# Reading substitutions at a minibinder interface

The target is a glyoxalase/fosfomycin resistance/dioxygenase domain-containing protein from Deinococcus, possibly a single domain of it.

Target sequence: MHLHPYLGFGGQAREALEFYQSCLGGTLDLMTVADSPVAAQIPAHMQGHILHGSLSSGPLTLSASDMTEDVGRTHSVTLALTTHDADHARQVFGALAQGGAVTHPLSPSFWGGTFGQLTDRYGHHWMMNVLPQP

Starting design, a 92-residue minibinder: GSEWRRRADEVLEKVDEEIDELIEELLEKGLSPEEIIRILEYRFYRKLMSVYIGGFIDDSVYDEEFDREMVEHFERLDEKIEKAKEKLKRRQ

Modelled complex:
Amino acid sequence: MHLHPYLGFGGQAREALEFYQSCLGGTLDLMTVADSPVAAQIPAHMQGHILHGSLSSGPLTLSASDMTEDVGRTHSVTLALTTHDADHARQVFGALAQGGAVTHPLSPSFWGGTFGQLTDRYGHHWMMNVLPQP
Amino acid sequence: GSEWRRRADEVLEKVDEEIDELIEELLEKGLSPEEIIRILEYRFYRKLMSVYIGGFIDDSVYDEEFDREMVEHFERLDEKIEKAKEKLKRRQ
């Protein structure tokens, strides 16, 4: 059993996944409605929408669609990144915050790591946890 | 197996149950027929597409019959939306 985020958009899924790729690295796999077996049955204005897209970067998987049911936004979910690589973490944290807001700057914590929080340009919440080197 | 088929059938039933009330609500809010059709399409095509995506990404469910049956469900949705377009046309 595996768990990963599946993000819903109303037309921005390609842009969002490309942005996340620029922040996190990895490989994109994108399918539009137009390229799908059901394309002929979908209204013309939806043909360019992302039916299913996925970003894979090592153990990280992040998926998105413009075509999932609109269930509204939630503020109770934060996507957590954990790493031992402090320099990479600082780079990724800064990149994700572009066009968004840092809500807790990356700072040393009393438990020995480094911690920060941000809200990205799409309204998704992130935290970065940098573990001490083993 | 039949879970995706049951969910797809439920979407089509909800269209039958909800579409007239939704149209009346949106007309009362002052939306144009074009705006109303876009809302109907966004609501119902995305609902049915969510069923398709769920089966599509599950290798244990996905096969050639899945695609063909989902096409038939979308065709039935198309018919319901076309009826709604005709209703809105008559109200002009």

The site on the target spans loop and helix residues from Pro37 to Met46, strand residues including Tyr6, Phe9, Met31, Leu51 and His52, and a loop from Asp66 to Asp70. All structures and outcomes here are computed predictions, and real binding may differ.

Each candidate is made from the best design so far, called the parent, and compared with it. Substitutions are always in the binder.

## 1. Arg38→Ala + Arg46→Met

With Arg38→Ala + Arg46→Met, predicted binding is far weaker than for the starting design, which remains the parent. In the binder's second helix, Arg38 rests against target His45, while Arg46 hydrogen-bonds to the backbone of target Phe9 and Thr68. The candidate cannot be placed reliably on the target, so its contacts are unknown. Methionine cannot replace arginine's hydrogen bonds, a plausible cause, although the two changes are not separated.

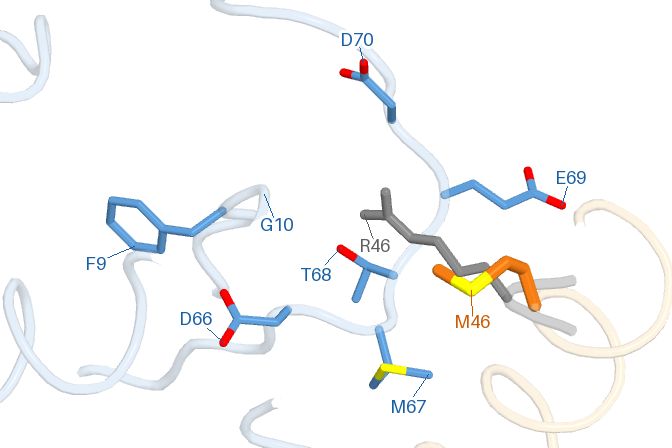
Arg46→Met near target Phe9, Gly10 and Asp66 to Asp70, with the old side chain gray, the new one orange and target residues blue. Dashes in these pictures mark polar contacts in a single prediction; the text counts only contacts that most of the models share.

## 2. Tyr42→Asp

Tyr42→Asp greatly outperforms the parent in silico and is carried forward. The tyrosine, in helix 2, lies against target Met46; aspartate instead hydrogen-bonds to target His45. Binder Glu41 also settles against that histidine, and binder Arg46 gains a hydrogen bond to the backbone of target Asp66. A short hydrogen-bond acceptor seems to suit the histidine while leaving its neighbors room to fit.

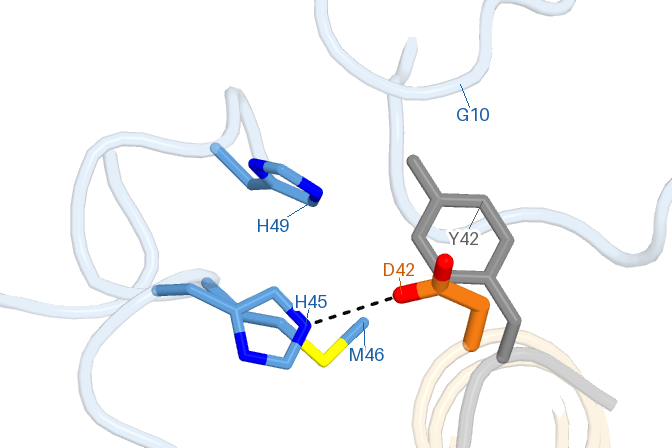
Tyr42→Asp beside target Gly10, His45, Met46 and His49.

## 3. Asp42→Phe

The calculation strongly disfavors Asp42→Phe, so aspartate stays. Phenylalanine gives up the hydrogen bond to target His45 and leans on target Met46, much as tyrosine does. Both aromatic residues fare poorly beside aspartate, suggesting that the polar contact is worth more here than a ring against methionine.

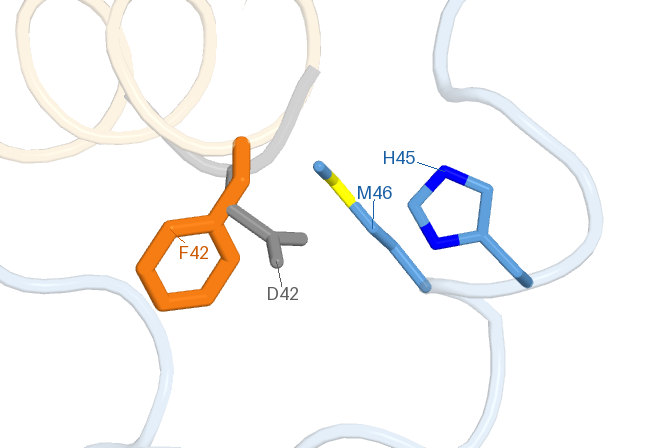
Asp42→Phe beside target His45 and Met46.

## 4. Ile57→Leu + Val71→Ile

The modelled interface improves with Ile57→Leu + Val71→Ile, and this candidate becomes the parent. Binder residue 57 keeps its contact with target His52 but loses target Tyr6 in this model. In helix 3, residue 71 shifts from target Pro37 to target Val38 and Gln41. Isoleucine's extra carbon may fill that space better, but either substitution could be responsible.

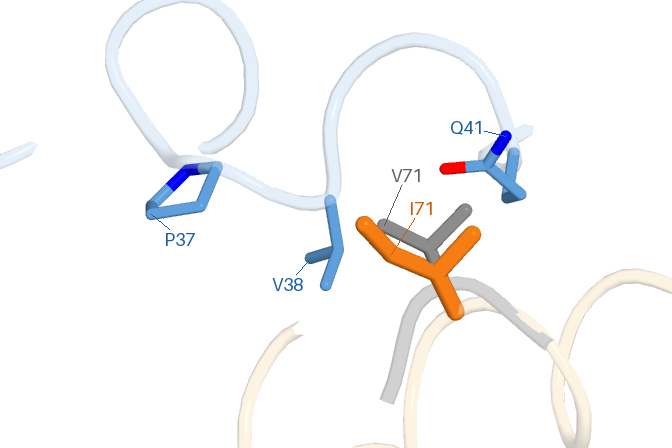
Val71→Ile near target Pro37, Val38 and Gln41.

## 5. Glu41→Asp

Glu41→Asp leaves predicted binding about the same and is not kept. Both acids sit against target Pro43 and His45, and aspartate hydrogen-bonds to the histidine. Elsewhere, target Met46 trades a contact with binder Tyr45 for one with binder Arg46. This helix 2 position apparently accepts either length of acid.

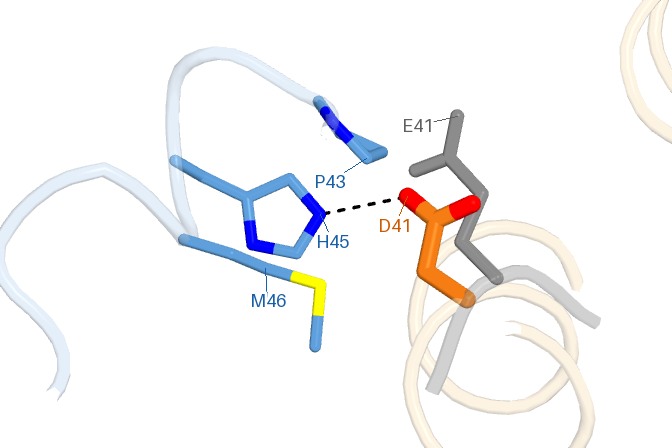
Glu41→Asp with target Pro43, His45 and Met46.

## 6. Tyr52→Phe + Phe74→Met

Tyr52→Phe + Phe74→Met is inferior by the score, and the parent stands. Binder Tyr52, in helix 2, covers target Val38 and Leu51, whereas phenylalanine finds no lasting contact. In helix 3, Met74 keeps target Val38 and Gln41 but misses Ile42. Binder Met49 also loses target Val38 and Ile42. Thinner coverage of this hydrophobic patch probably outweighs the contacts gained by binder Ile53 and Phe56.

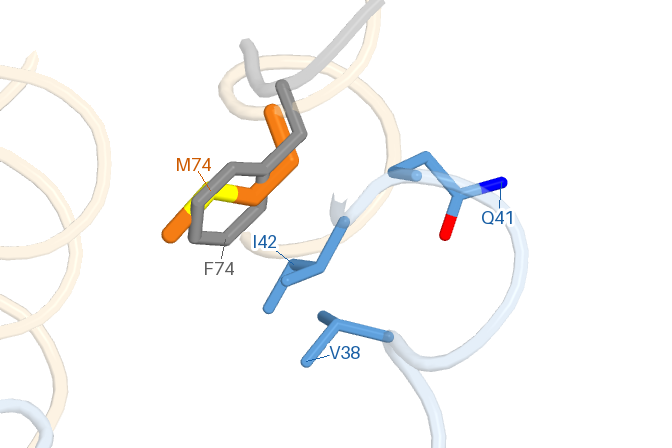
Phe74→Met against target Val38, Gln41 and Ile42.

## 7. Met70→Phe + Phe74→Leu

Predicted binding is stronger with Met70→Phe + Phe74→Leu, and both helix 3 substitutions are carried forward. Leucine preserves the contacts with target Val38, Gln41 and Ile42, so position 74 does not need a ring. Residue 70 has no persistent target contact before or after. Binder Arg46 gains target Met46, while binder Met49 loses target Leu51. These small shifts do not clearly explain the gain.

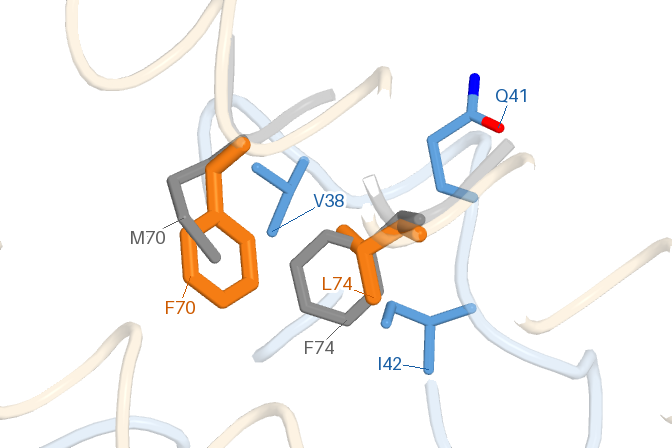
Met70→Phe + Phe74→Leu, shown with target Val38, Gln41 and Ile42.

## 8. Arg38→Asn + Met49→Ile

Arg38→Asn + Met49→Ile is roughly level with the parent by the score and is set aside. Binder Asn38 only grazes target His45. Binder Ile49 holds target Ile42 and Met67 but loses Val38. A branched hydrophobic residue seems able to do most of methionine's job in this part of helix 2.

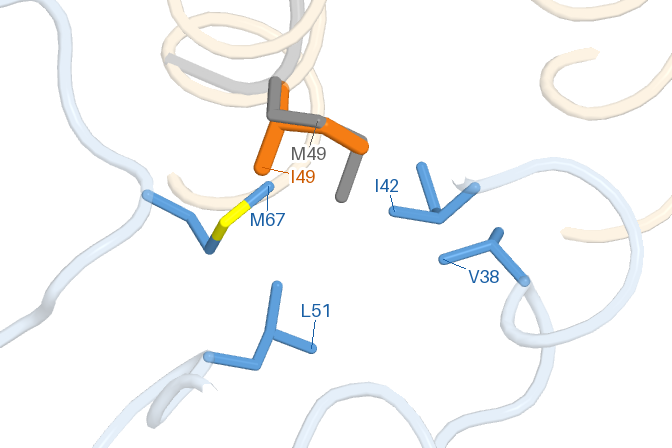
Met49→Ile among target Val38, Ile42, Leu51 and Met67.

## 9. Lys47→Arg + Ser50→Val

The modelled interface deteriorates with Lys47→Arg + Ser50→Val, so neither is kept. Arginine maintains lysine's salt bridge from helix 2 to target Glu69. Valine touches target Thr68 but has no hydroxyl to continue serine's hydrogen bond to the backbone of target Glu69. That loss is the likelier cause, though it is not tested alone.

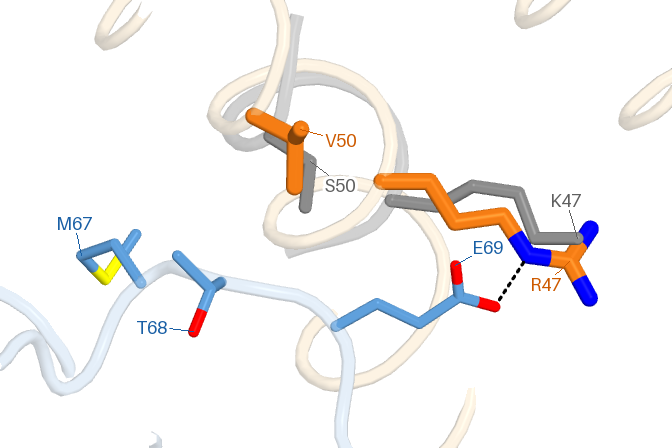
Lys47→Arg + Ser50→Val along target Met67, Thr68 and Glu69.

## 10. Ile53→Tyr

Ile53→Tyr underperforms badly in silico and is dropped. Isoleucine, in helix 2, nestles against target Leu51 and Met67. Tyrosine loses the methionine but reaches further, hydrogen-bonding to target Tyr6 and His52, and binder Ser50 gains contacts too. However, binder Glu41 loses its hydrogen bond to target His45, and binder Arg46 and Lys47 lose some packing. The larger ring may displace the helix, a reminder that new contacts can come at a cost elsewhere.

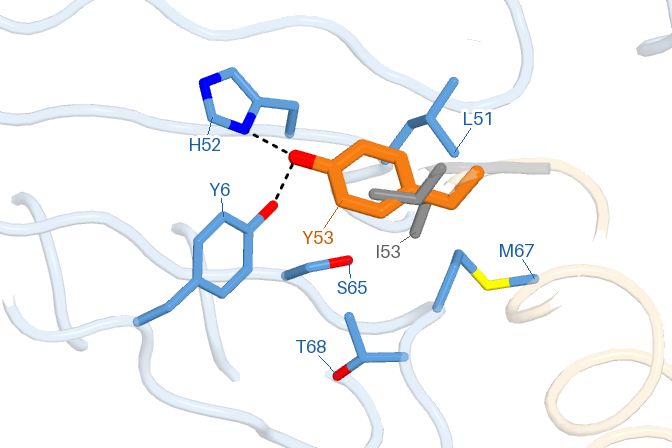
Ile53→Tyr among target Tyr6, Leu51, His52, Ser65, Met67 and Thr68.

## 11. Ser50→Asp

The calculation is essentially indifferent to Ser50→Asp, and serine stays. Aspartate retains the hydrogen bond to the backbone of target Glu69 and adds packing against that residue and target Thr68. It also brings a negative charge close to the glutamate, so repulsion may cancel the benefit.

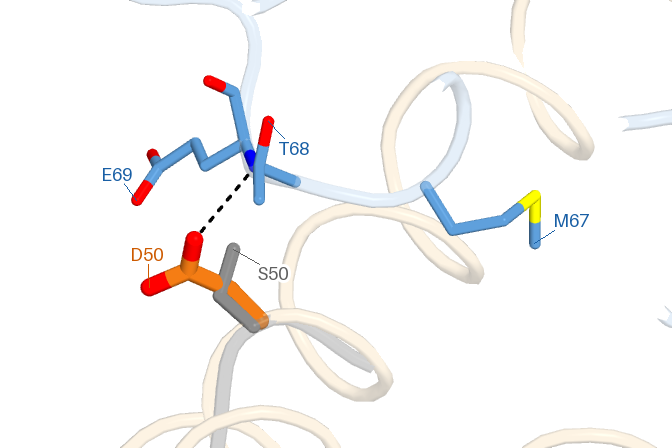
Ser50→Asp beside target Met67, Thr68 and Glu69.

## 12. Asp42→Gln + Arg46→Ala

Asp42→Gln + Arg46→Ala is far inferior by the score and is discarded. Glutamine leaves target His45 to bond with target His49 and the backbone of Asp66. Alanine still touches target Met67 but forfeits arginine's hydrogen bonds to the target backbone at Phe9, Asp66 and Thr68. Binder Ser50 also loses its bond to target Glu69. The polar network appears to unravel, with each substitution's share unknown.

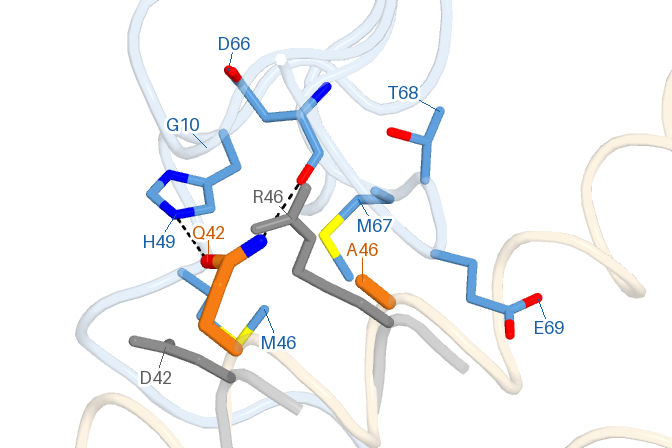
Asp42→Gln + Arg46→Ala near target Gly10, Met46, His49 and Asp66 to Glu69.

## 13. Arg38→Val + Tyr62→Ser

Arg38→Val + Tyr62→Ser weakens predicted binding, leaving the parent in place. Valine scarcely reaches target His45, where arginine rests. In a binder loop, Tyr62 brushes target Pro37, and serine makes no stable contact. These modest losses do not reveal which substitution matters.

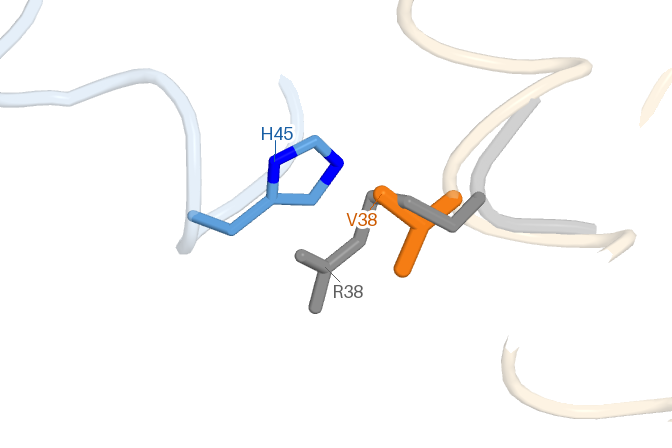
Arg38→Val near target His45.

## 14. Arg38→Glu

Arg38→Glu performs about as well as the parent in silico and is not adopted. Glutamate makes only glancing contact with target His45. Since reversing the charge and loosening the packing cost so little, binder Arg38 seems to be a minor contributor.

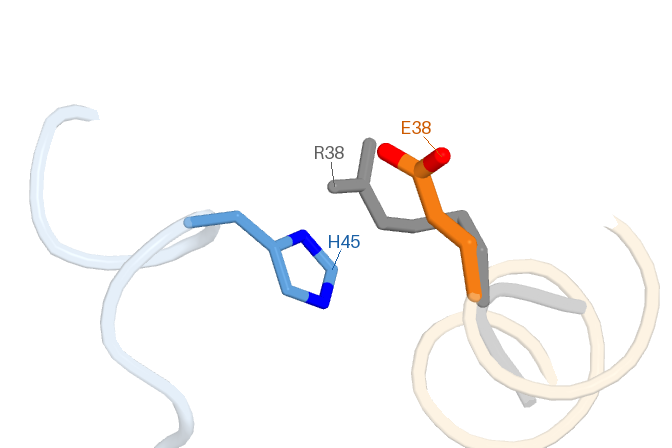
Arg38→Glu near target His45.

## 15. Glu41→Asn + Asp42→Val

With Glu41→Asn + Asp42→Val, the modelled interface deteriorates sharply, and the parent keeps its acids. Both new residues touch target His45, but neither preserves the hydrogen bond to it. Their positions also lose contact with target Pro43 and Met46, respectively. Simply touching the histidine appears to be a poor replacement for bonding to it.

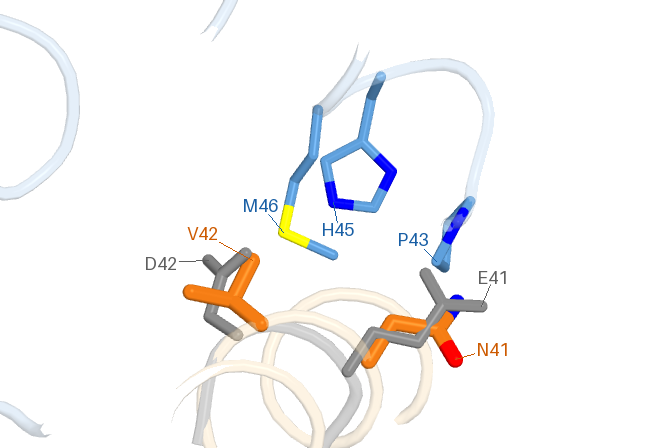
Glu41→Asn + Asp42→Val beside target Pro43, His45 and Met46.

## 16. Met49→Phe + Tyr52→Val

Met49→Phe + Tyr52→Val is disfavored by the calculation and is not retained. Phenylalanine keeps methionine's partners and adds target Leu51, but valine loses tyrosine's hold on target Val38 and Leu51. Binder Ile53 also slips off target Met67, and binder Phe56 moves from target Met31 to Leu51. As in candidate 6, losing Tyr52 may be the problem, though it is never changed alone.

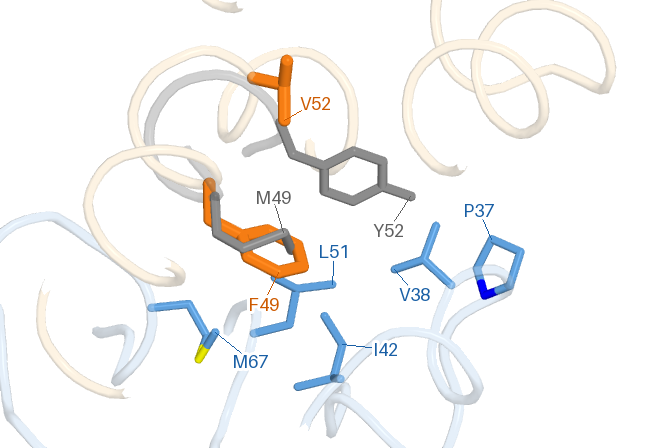
Met49→Phe + Tyr52→Val among target Pro37, Val38, Ile42, Leu51 and Met67.

## 17. Arg43→Lys + Phe56→Met

Predicted binding hardly changes with Arg43→Lys + Phe56→Met, so the parent stays. Neither side chain at binder position 43 engages the target consistently. Further along helix 2, residue 56 exchanges target Met31 for target Leu51 and His52, apparently an even trade in packing.

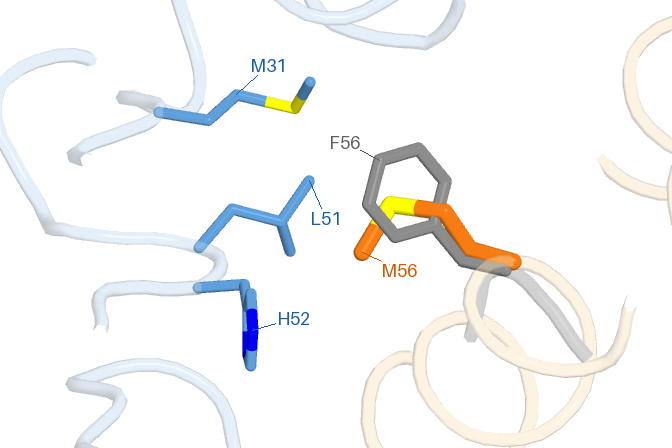
Phe56→Met near target Met31, Leu51 and His52.

## The resulting design and what the target wants

Candidate 7 is the best design overall. It carries Tyr42→Asp + Ile57→Leu + Met70→Phe + Val71→Ile + Phe74→Leu, is far superior to the start by the score, and has a confidently predicted interface.

Final sequence: GSEWRRRADEVLEKVDEEIDELIEELLEKGLSPEEIIRILEDRFYRKLMSVYIGGFLDDSVYDEEFDREFIEHLERLDEKIEKAKEKLKRRQ

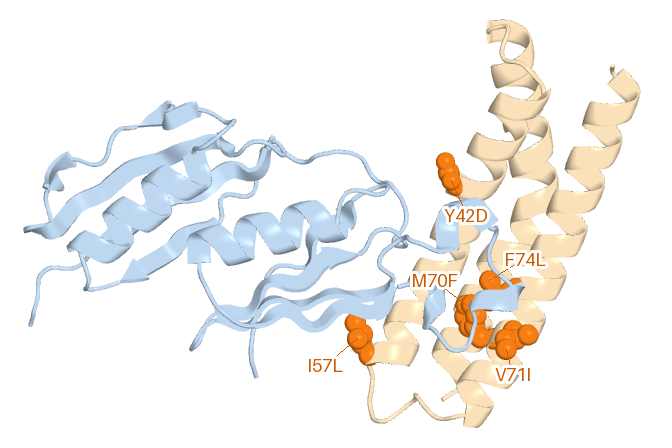
The final complex, with the target pale blue, the binder pale orange and side chains that differ from the start as orange spheres.

The predictions favor a precise set of polar contacts from binder helix 2. The clearest preference is aspartate at 42, bonded to target His45, alongside an acid of either length at 41. Paired substitutions suggest keeping arginine at 46 to reach the target backbone, and a small hydrogen-bonding residue at 50. Lysine at 47 supplies a salt bridge to target Glu69, while binder position 38 tolerates even a charge reversal.

They also favor well-fitted hydrophobic cover over target Val38, Ile42, Leu51 and Met67. On the binder, that means methionine or perhaps isoleucine at 49, tyrosine at 52, isoleucine at 53 and leucine at 74, flanked by leucine at 57 and isoleucine at 71. Of these, only position 53 is tested alone.

The predictions argue against aromatic rings at binder position 42, tyrosine at 53, and combinations that remove binder Tyr52 or sacrifice hydrogen bonds to target His45 and the target's Asp66 to Glu69 backbone.